A nanobody at the surface of a bacterial cytidyltransferase

The starting design is a 116-residue nanobody that sits across helices and neighbouring loops of a bacterial cytidyltransferase. Its CDR3 lies against the helices, while CDR2 mainly meets the loops. All structures and binding outcomes described here are computed predictions, and none comes from an experiment.

Target sequence: MKYSMFIGRWQPWHDGHRWLIDQRLKNGKNVLICVREVDKDNSNPYDPLEVKRNIELQLKELVELEKVKVIIIPDIESVNYGRGVGYDIIEHVPPSEISKISATEIRKKLEGEEYE

Starting nanobody: EVQLVESGGGLVQPGRSLTLSCAASGFTVIDYIMGWYRQAPGKQRELVAAIQGEEIDYADSVKGRFTISRDNAKNSIYLQMNSLRPEDTALYYCAAVNFRTLKKYWGQGTQVTVSS

Predicted starting complex, target first:
Amino acid sequence: MKYSMFIGRWQPWHDGHRWLIDQRLKNGKNVLICVREVDKDNSNPYDPLEVKRNIELQLKELVELEKVKVIIIPDIESVNYGRGVGYDIIEHVPPSEISKISATEIRKKLEGEEYE
Amino acid sequence: EVQLVESGGGLVQPGRSLTLSCAASGFTVIDYIMGWYRQAPGKQRELVAAIQGEEIDYADSVKGRFTISRDNAKNSIYLQMNSLRPEDTALYYCAAVNFRTLKKYWGQGTQVTVSS
Repeated sequence: MKYSMFIGRWQPWHDGHRWLIDQRLKNGKNVLICVREVDKDNSNPYDPLEVKRNIELQLKELVELEKVKVIIIPDIESVNYGRGVGYDIIEHVPPSEISKISATEIRKKLEGEEYE
Repeated sequence: EVQLVESGGGLVQPGRSLTLSCAASGFTVIDYIMGWYRQAPGKQRELVAAIQGEEIDYADSVKGRFTISRDNAKNSIYLQMNSLRPEDTALYYCAAVNFRTLKKYWGQGTQVTVSS
């Protein structure tokens, strides 16, 4: 089986990310979600295993049907290609209401709950 | 009420053919990711074939031998299984998932046994 690959930090997974993978799911494509293994900092408070588990929980029905797979990959600095890569490179441009969804705002909200 | 009803399983000799049917009620098959899954004794359930819109996908182990199809008028999907092997012996399930709402349904399964 072939999968449509999405690489990101997902810190945390949100509805904008869900919209992104839906662009392939709606056309019957399988989705592979790659979680970059990034160092913890203010923008990346969750370790990669926690990110993977959260995504798998939210999408469990699709994971159980093998429509979605989630893996952890080493962090990356570039994606490189030559002639005849054998796969498509596709940009998905979200509508404005999706573009407004911010992982930074979500993290700020969660940090406030931890201090209260 | 939502139902998925599989039929067409049985005992067959190696190299023979069998057709499975799955009739759906309570929803429209064209609006769902529809698939065939199988579980052999002591093994995890695995995808065999899936259909969504015009997109069809097969597990590598069945490519060229199995064919999934959909009949929208009968609200049904089918699995044509050719060149059956002993390792195809399993309980075969019909499944449906709406990728957006995550509503998921399983049939009860139909047994396929390939033996001399």

Residues are numbered sequentially along each chain, without an antibody numbering scheme. In CDR3, binder Phe99 rests on target Asp22, Leu25 and Lys26, and binder Leu102 on target Glu61 and Leu62. In CDR2, Gln52 hydrogen-bonds to the backbone of target Leu25, and Glu55 pairs with target Lys29. Every swap is made in the binder, and each mutant is compared with the baseline, the best design so far.

The first mutant, p.Leu102Gly, removes the side chain lying against target Glu61 and Leu62. It ranks worse. No reliable pose emerges, possibly because glycine leaves that patch uncovered and loosens CDR3.

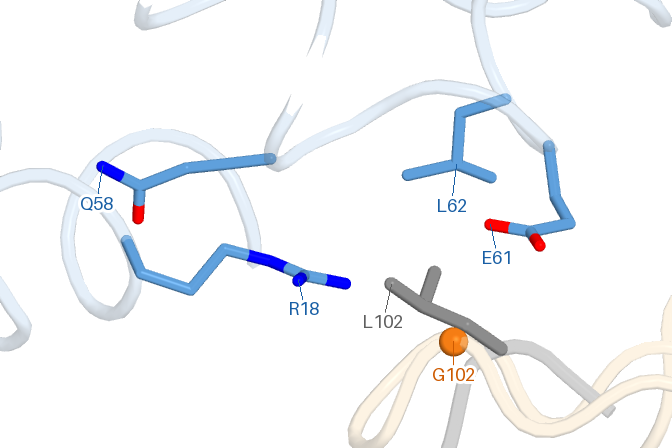
The p.Leu102Gly swap near target Glu61 and Leu62, with the old side chain gray, the new residue orange and target residues blue. Here and below, any dashes link polar atoms that lie close in one sampled model; the text follows the consensus of the predictions, so the two can differ.

In p.Phe99Asp, a carboxylate replaces the ring touching target Asp22, Leu25 and Lys26. This mutant ranks worse, and its placement is uncertain. Aspartate probably covers Leu25 poorly and is repelled by Asp22.

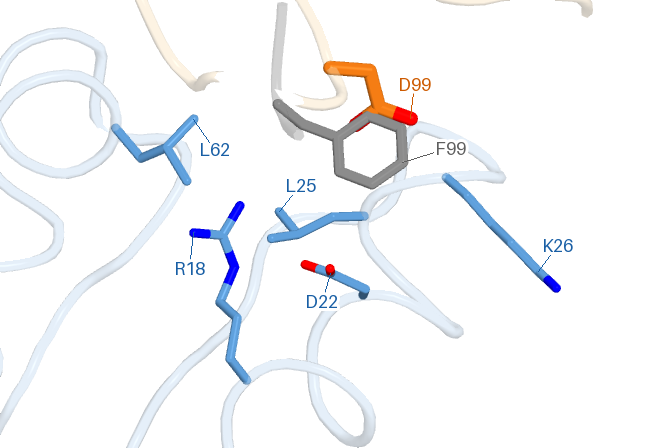
The p.Phe99Asp swap overlaid on the earlier pose, beside target Asp22, Leu25 and Lys26.

The next mutant combines p.Ile33Gln, at a CDR1 contact with target Lys67, and p.Ala59Tyr, at a CDR2 position with no lasting contact. It ranks worse. Without a dependable pose or separate tests, neither swap can be blamed alone.

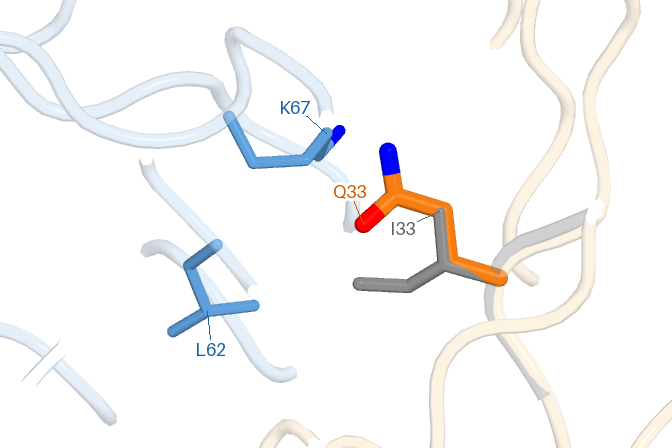
The p.Ile33Gln swap overlaid on the earlier pose, near target Leu62 and Lys67.

With p.Leu102Gln, an amide replaces the hydrocarbon tip beside target Glu61 and Leu62. The mutant ranks better and becomes the baseline. Gln102 keeps those contacts, adds target Leu59, and hydrogen-bonds to the backbone of target Gln58, Lys60, Glu61 and Leu62. The amide likely satisfies backbone groups that leucine's side chain cannot.

Elsewhere, binder Arg100 gains a backbone hydrogen bond to target Arg18, and binder Lys104 a salt bridge with target Glu61. Binder Glu55 stops packing against target Lys29, while binder Asp57 loses its bond to target Asn30 and approaches the like charge of target Glu66.

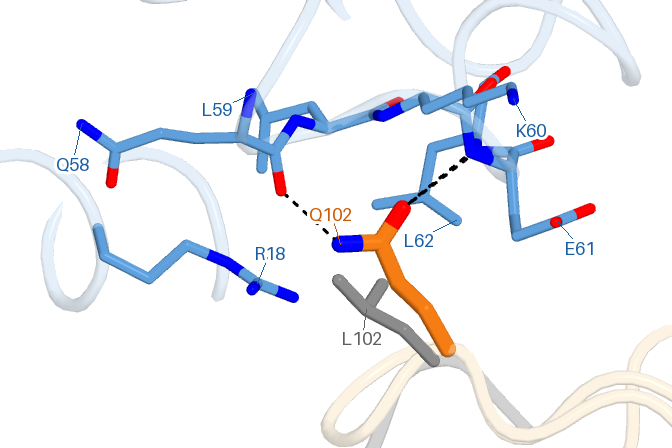
The p.Leu102Gln swap beside target Gln58 through Leu62.

The pair p.Ile33Asn and p.Phe99Met alters an isoleucine now touching target Leu65 and the ring over target Leu25. The result ranks far worse, with no settled pose. Either swap could weaken nonpolar packing.

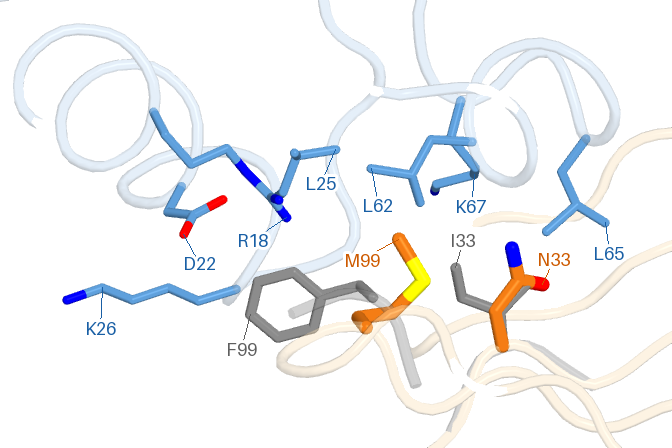
The p.Ile33Asn and p.Phe99Met swaps overlaid on the earlier pose, near target Leu25 and Leu65.

In CDR3, p.Arg100Phe replaces a residue that forms a salt bridge with target Asp22 and bonds through its backbone to target Arg18. It ranks worse. The backbone bond survives and binder Glu55 regains its packing against target Lys29, so the lost charge pair is the likely cost.

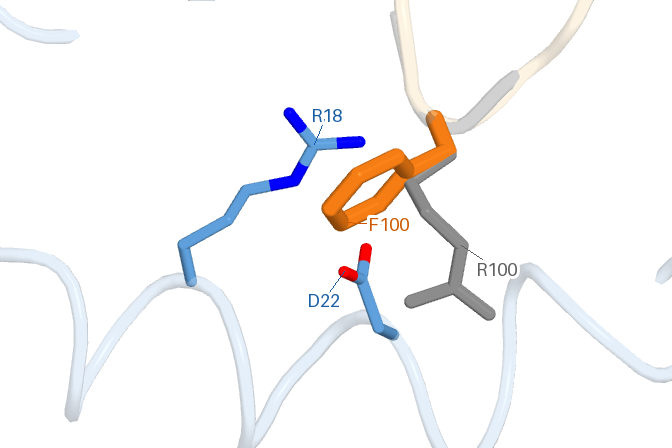
The p.Arg100Phe swap beside target Arg18 and Asp22.

Another mutant joins p.Asp57Leu, in CDR2 against target Met1 and near Glu66, with p.Phe99Asp, over target Asp22, Leu25 and Lys26. It ranks far worse and cannot be placed reliably. Asp99 is already unfavorable alone, and the leucine's contribution is unknown.

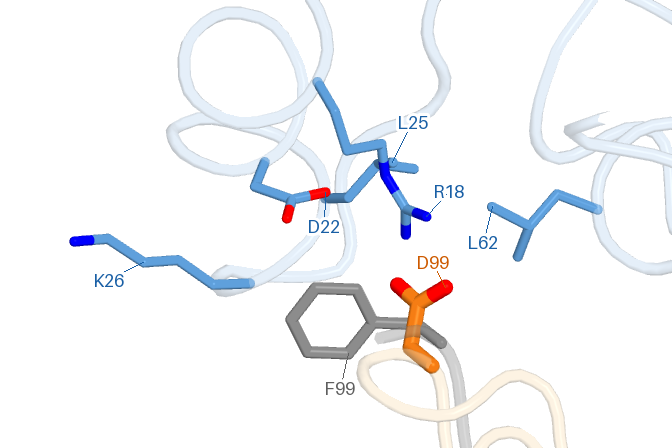
The p.Phe99Asp swap overlaid on the earlier pose, among target Arg18, Asp22, Leu25 and Lys26.

The swap p.Phe99His offers the same target patch a smaller, more polar ring. The mutant ranks far worse. Its pose is unresolved, but the result suggests that aromatic character alone is insufficient here.

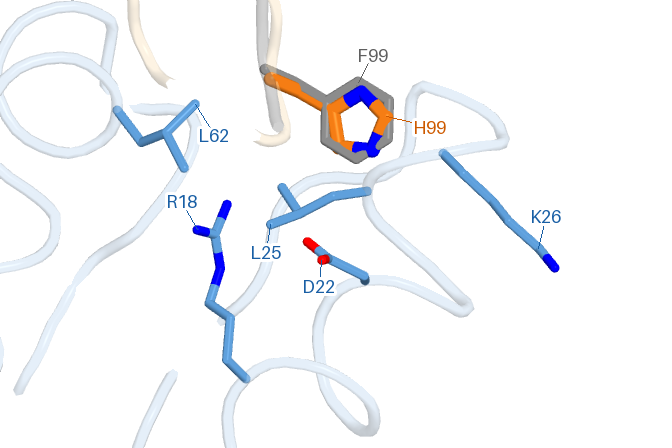
The p.Phe99His swap near target Asp22, Leu25 and Lys26.

With p.Gln102Asp, a shorter, charged side chain replaces the amide at the target backbone around Gln58 to Leu62. This ranks far worse, leaving no trustworthy pose. Aspartate's side chain cannot donate hydrogen bonds, and target Glu61 may repel it.

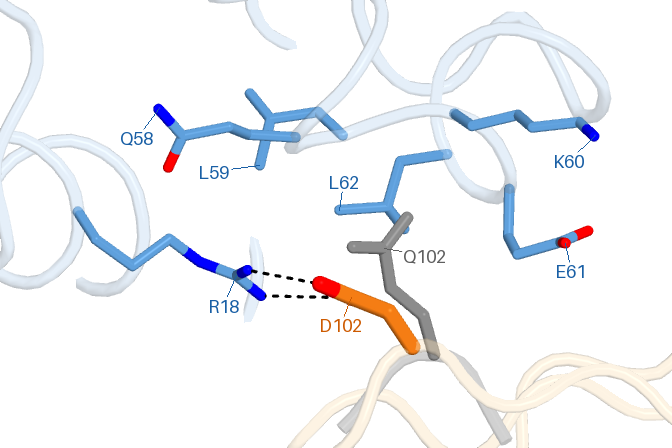
The p.Gln102Asp swap alongside target Gln58 through Leu62.

Tryptophans enter together in p.Ala50Trp and p.Gln102Trp, replacing a CDR2 alanine that only grazes target Leu65 and the backbone-bonding glutamine. The combination ranks far worse. No clear pose results, and crowding at either site or the loss of the amide could be responsible.

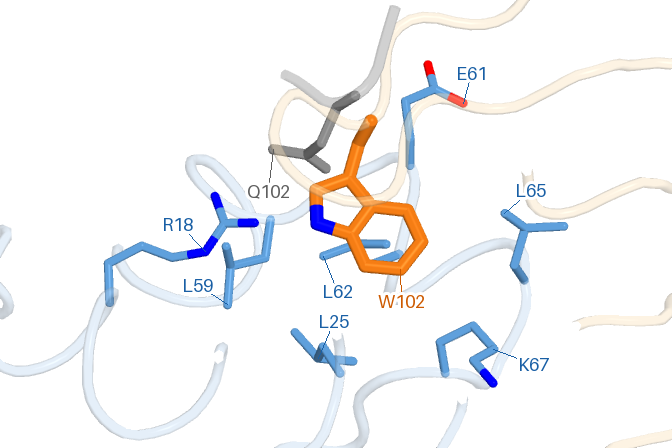
The p.Gln102Trp swap overlaid on the earlier pose, near target Leu59, Glu61 and Leu62.

Both p.Ile33Val, against target Leu65, and p.Phe99Leu, over target Leu25, keep a hydrophobic side chain while reducing its size. Together they rank far worse, with an uncertain pose. One or both positions may need more bulk to reach the target.

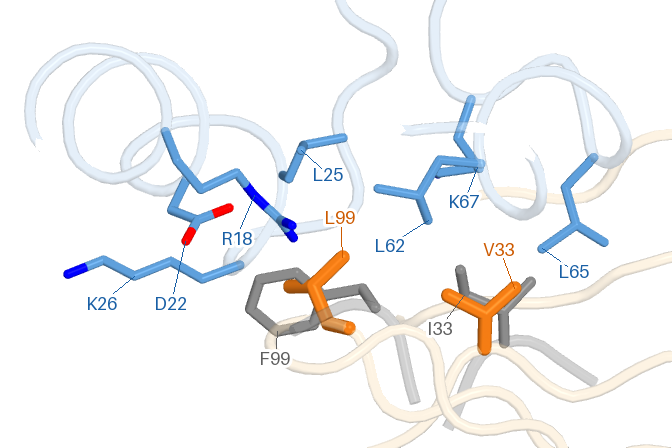
The p.Ile33Val and p.Phe99Leu swaps near target Leu25, Leu62 and Leu65.

In p.Phe99Arg, a long cation replaces the ring on target Asp22, Leu25 and Lys26. It ranks far worse and yields no convincing pose. Any attraction to Asp22 apparently fails to offset the lost ring or the nearby charges of target Arg18 and Lys26.

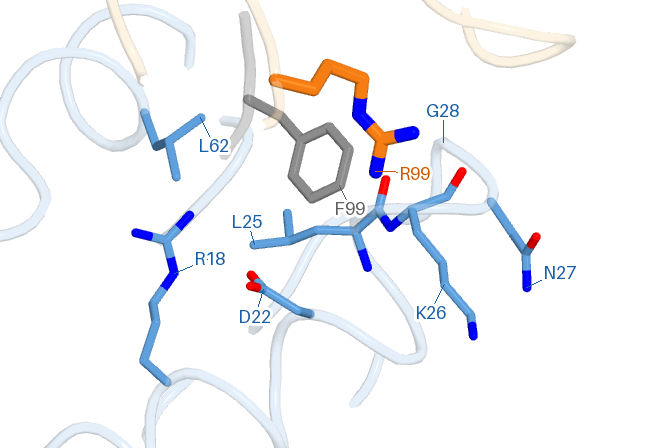
The p.Phe99Arg swap overlaid on the earlier pose, beside target Arg18, Asp22, Leu25 and Lys26.

The swap p.Arg100Gly removes the side chain paired with target Asp22, at a residue whose backbone bonds to target Arg18. The mutant ranks far worse, and its placement is unclear. Beyond losing the charge, glycine may make CDR3 too flexible.

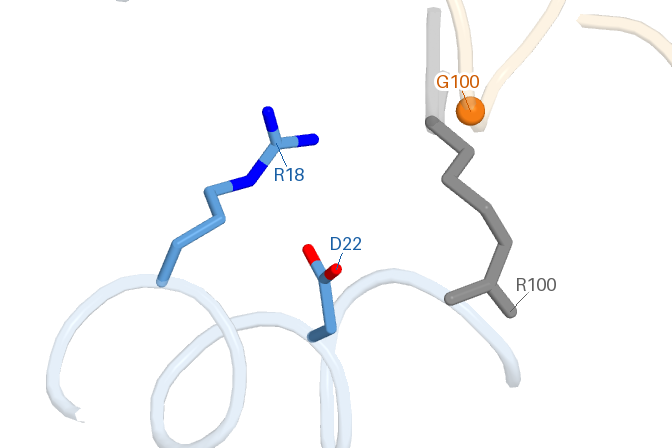
The p.Arg100Gly swap overlaid on the earlier pose, near target Arg18 and Asp22.

Next, p.Phe99Tyr adds a hydroxyl to the ring over target Leu25, while p.Gln102Pro replaces the amide beside target Glu61 and Leu62. This pair ranks far worse and has no dependable pose. Proline removes the amide and constrains the loop, which could explain the result, so tyrosine cannot be judged separately.

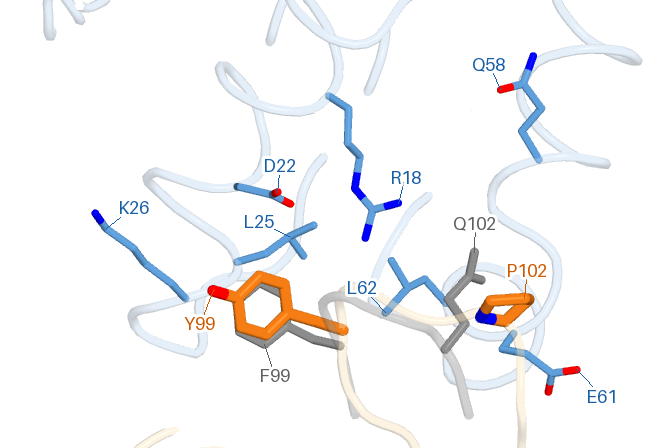
The p.Phe99Tyr and p.Gln102Pro swaps near target Asp22, Leu25, Glu61 and Leu62.

In CDR2, p.Gly53Leu adds a side chain where glycine makes no persistent contact. It ranks better and joins Gln102 in the baseline. Leu53 rests against target Asn27, probably helping by extending the interface while existing contacts hold.

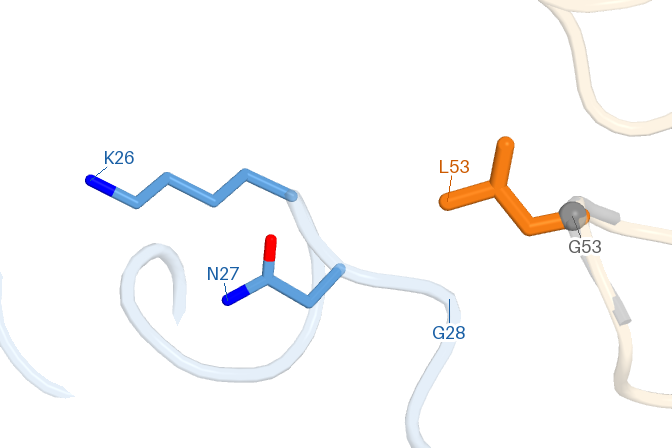
The p.Gly53Leu swap beside target Lys26, Asn27 and Gly28.

The neighbouring swaps p.Gln52Tyr and p.Leu53Gln come together. Binder Gln52 now touches target Gly28 and Lys67 and hydrogen-bonds to Lys67 and the Leu25 backbone, while binder Leu53 touches target Asn27. The mutant ranks far worse, without a settled pose. Tyrosine may not reproduce the amide's bonds, although the swap at 53 could also contribute.

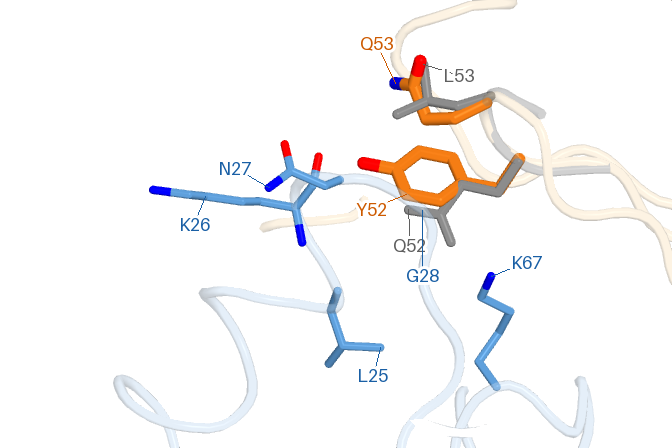
The p.Gln52Tyr and p.Leu53Gln swaps overlaid on the earlier pose, near target Leu25, Asn27, Gly28 and Lys67.

Another mutant pairs p.Asp57Met, against target Met1, with p.Phe99Trp, over target Asp22, Leu25 and Lys26. It ranks better, and both swaps enter the baseline. Met57 touches target Met1 and Glu66, while Trp99 keeps phenylalanine's contacts, including the backbone bond to target Arg18. A neutral chain may suit Glu66 better, and a larger ring may cover more surface, but their contributions cannot be separated.

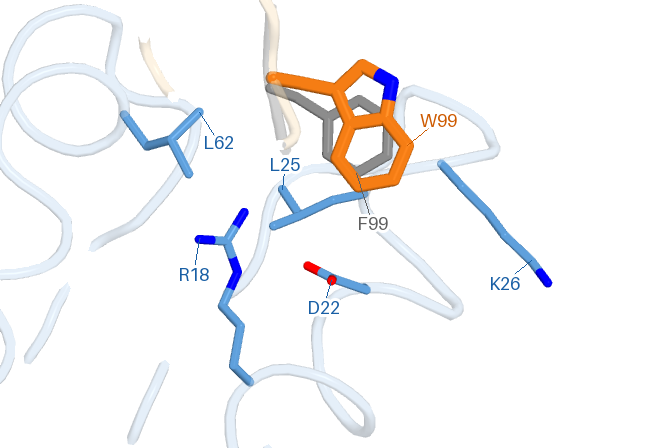
The p.Phe99Trp swap beside target Arg18, Asp22, Leu25 and Lys26.

With p.Gln52Leu, a hydrocarbon replaces the amide bonded to target Lys67 and the Leu25 backbone. The result ranks far worse. No reliable pose remains, which suggests that these hydrogen bonds help to locate CDR2.

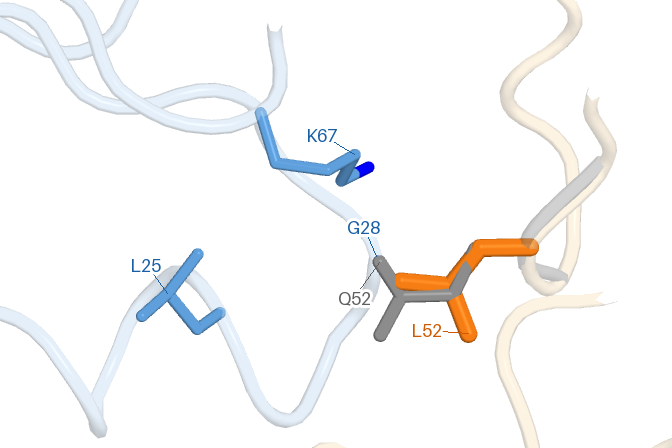
The p.Gln52Leu swap overlaid on the earlier pose, near target Leu25, Gly28 and Lys67.

The swap p.Leu53Pro changes the residue resting on target Asn27. It ranks far worse. Pro53 makes no lasting contact, binder Gln52 loses its bond to the target Leu25 backbone, and binder Glu55 loses both target Gly28 and its salt bridge with Lys29. Proline probably reshapes CDR2 and displaces its neighbours.

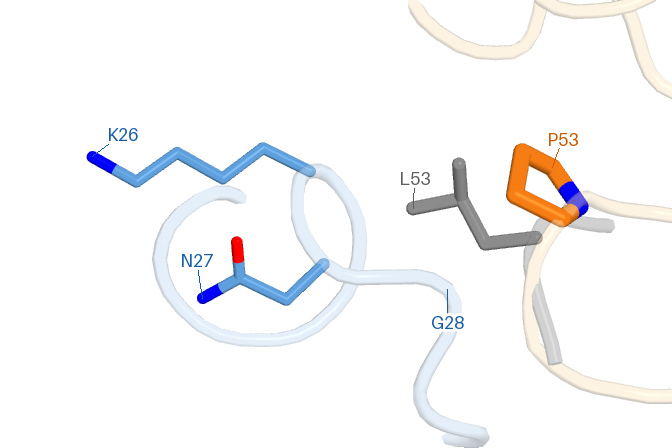
The p.Leu53Pro swap near target Lys26, Asn27 and Gly28.

The best design of the series carries p.Gly53Leu, p.Asp57Met, p.Phe99Trp and p.Leu102Gln. It ranks far better than the start, and its interface is predicted with confidence.

Final nanobody: EVQLVESGGGLVQPGRSLTLSCAASGFTVIDYIMGWYRQAPGKQRELVAAIQLEEIMYADSVKGRFTISRDNAKNSIYLQMNSLRPEDTALYYCAAVNWRTQKKYWGQGTQVTVSS

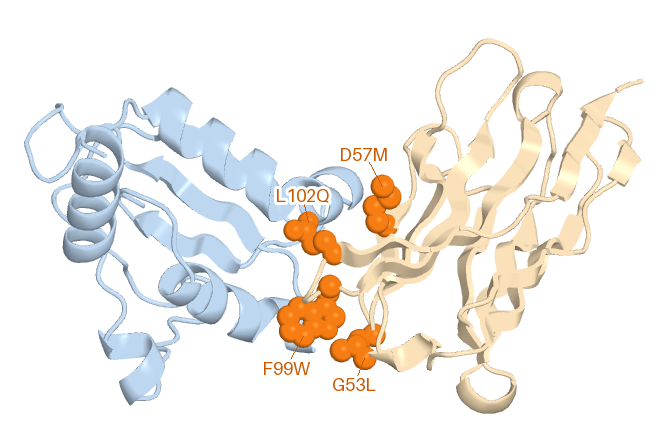
The whole final complex, with the target pale blue, the binder pale orange and side chains that differ from the start as orange spheres.

Against this target, the predictions favor a large, mostly nonpolar ring at binder position 99, tryptophan or phenylalanine, covering target Asp22, Leu25 and Lys26. They also favor glutamines that reach the target's backbone, at binder position 102 along target Gln58 to Leu62 and at binder position 52 beside target Leu25.

Around these anchors, the preferred binder has Leu53 against target Asn27 and Met57 against target Met1 and Glu66, although Met57 is assessed only together with Trp99. Arginine is favored over phenylalanine or glycine at 100, even though only its backbone bond persists in the final model. Binder Ile33, Leu47 and Val97 cover target Leu65, while binder Glu55 and Lys104 supply opposite charges for target Lys29 and for Glu61 and Glu64, respectively.

The predictions disfavor charge or a small polar ring at 99, aspartate at 102, leucine at 52, glycine at 100 or 102, and proline at 53.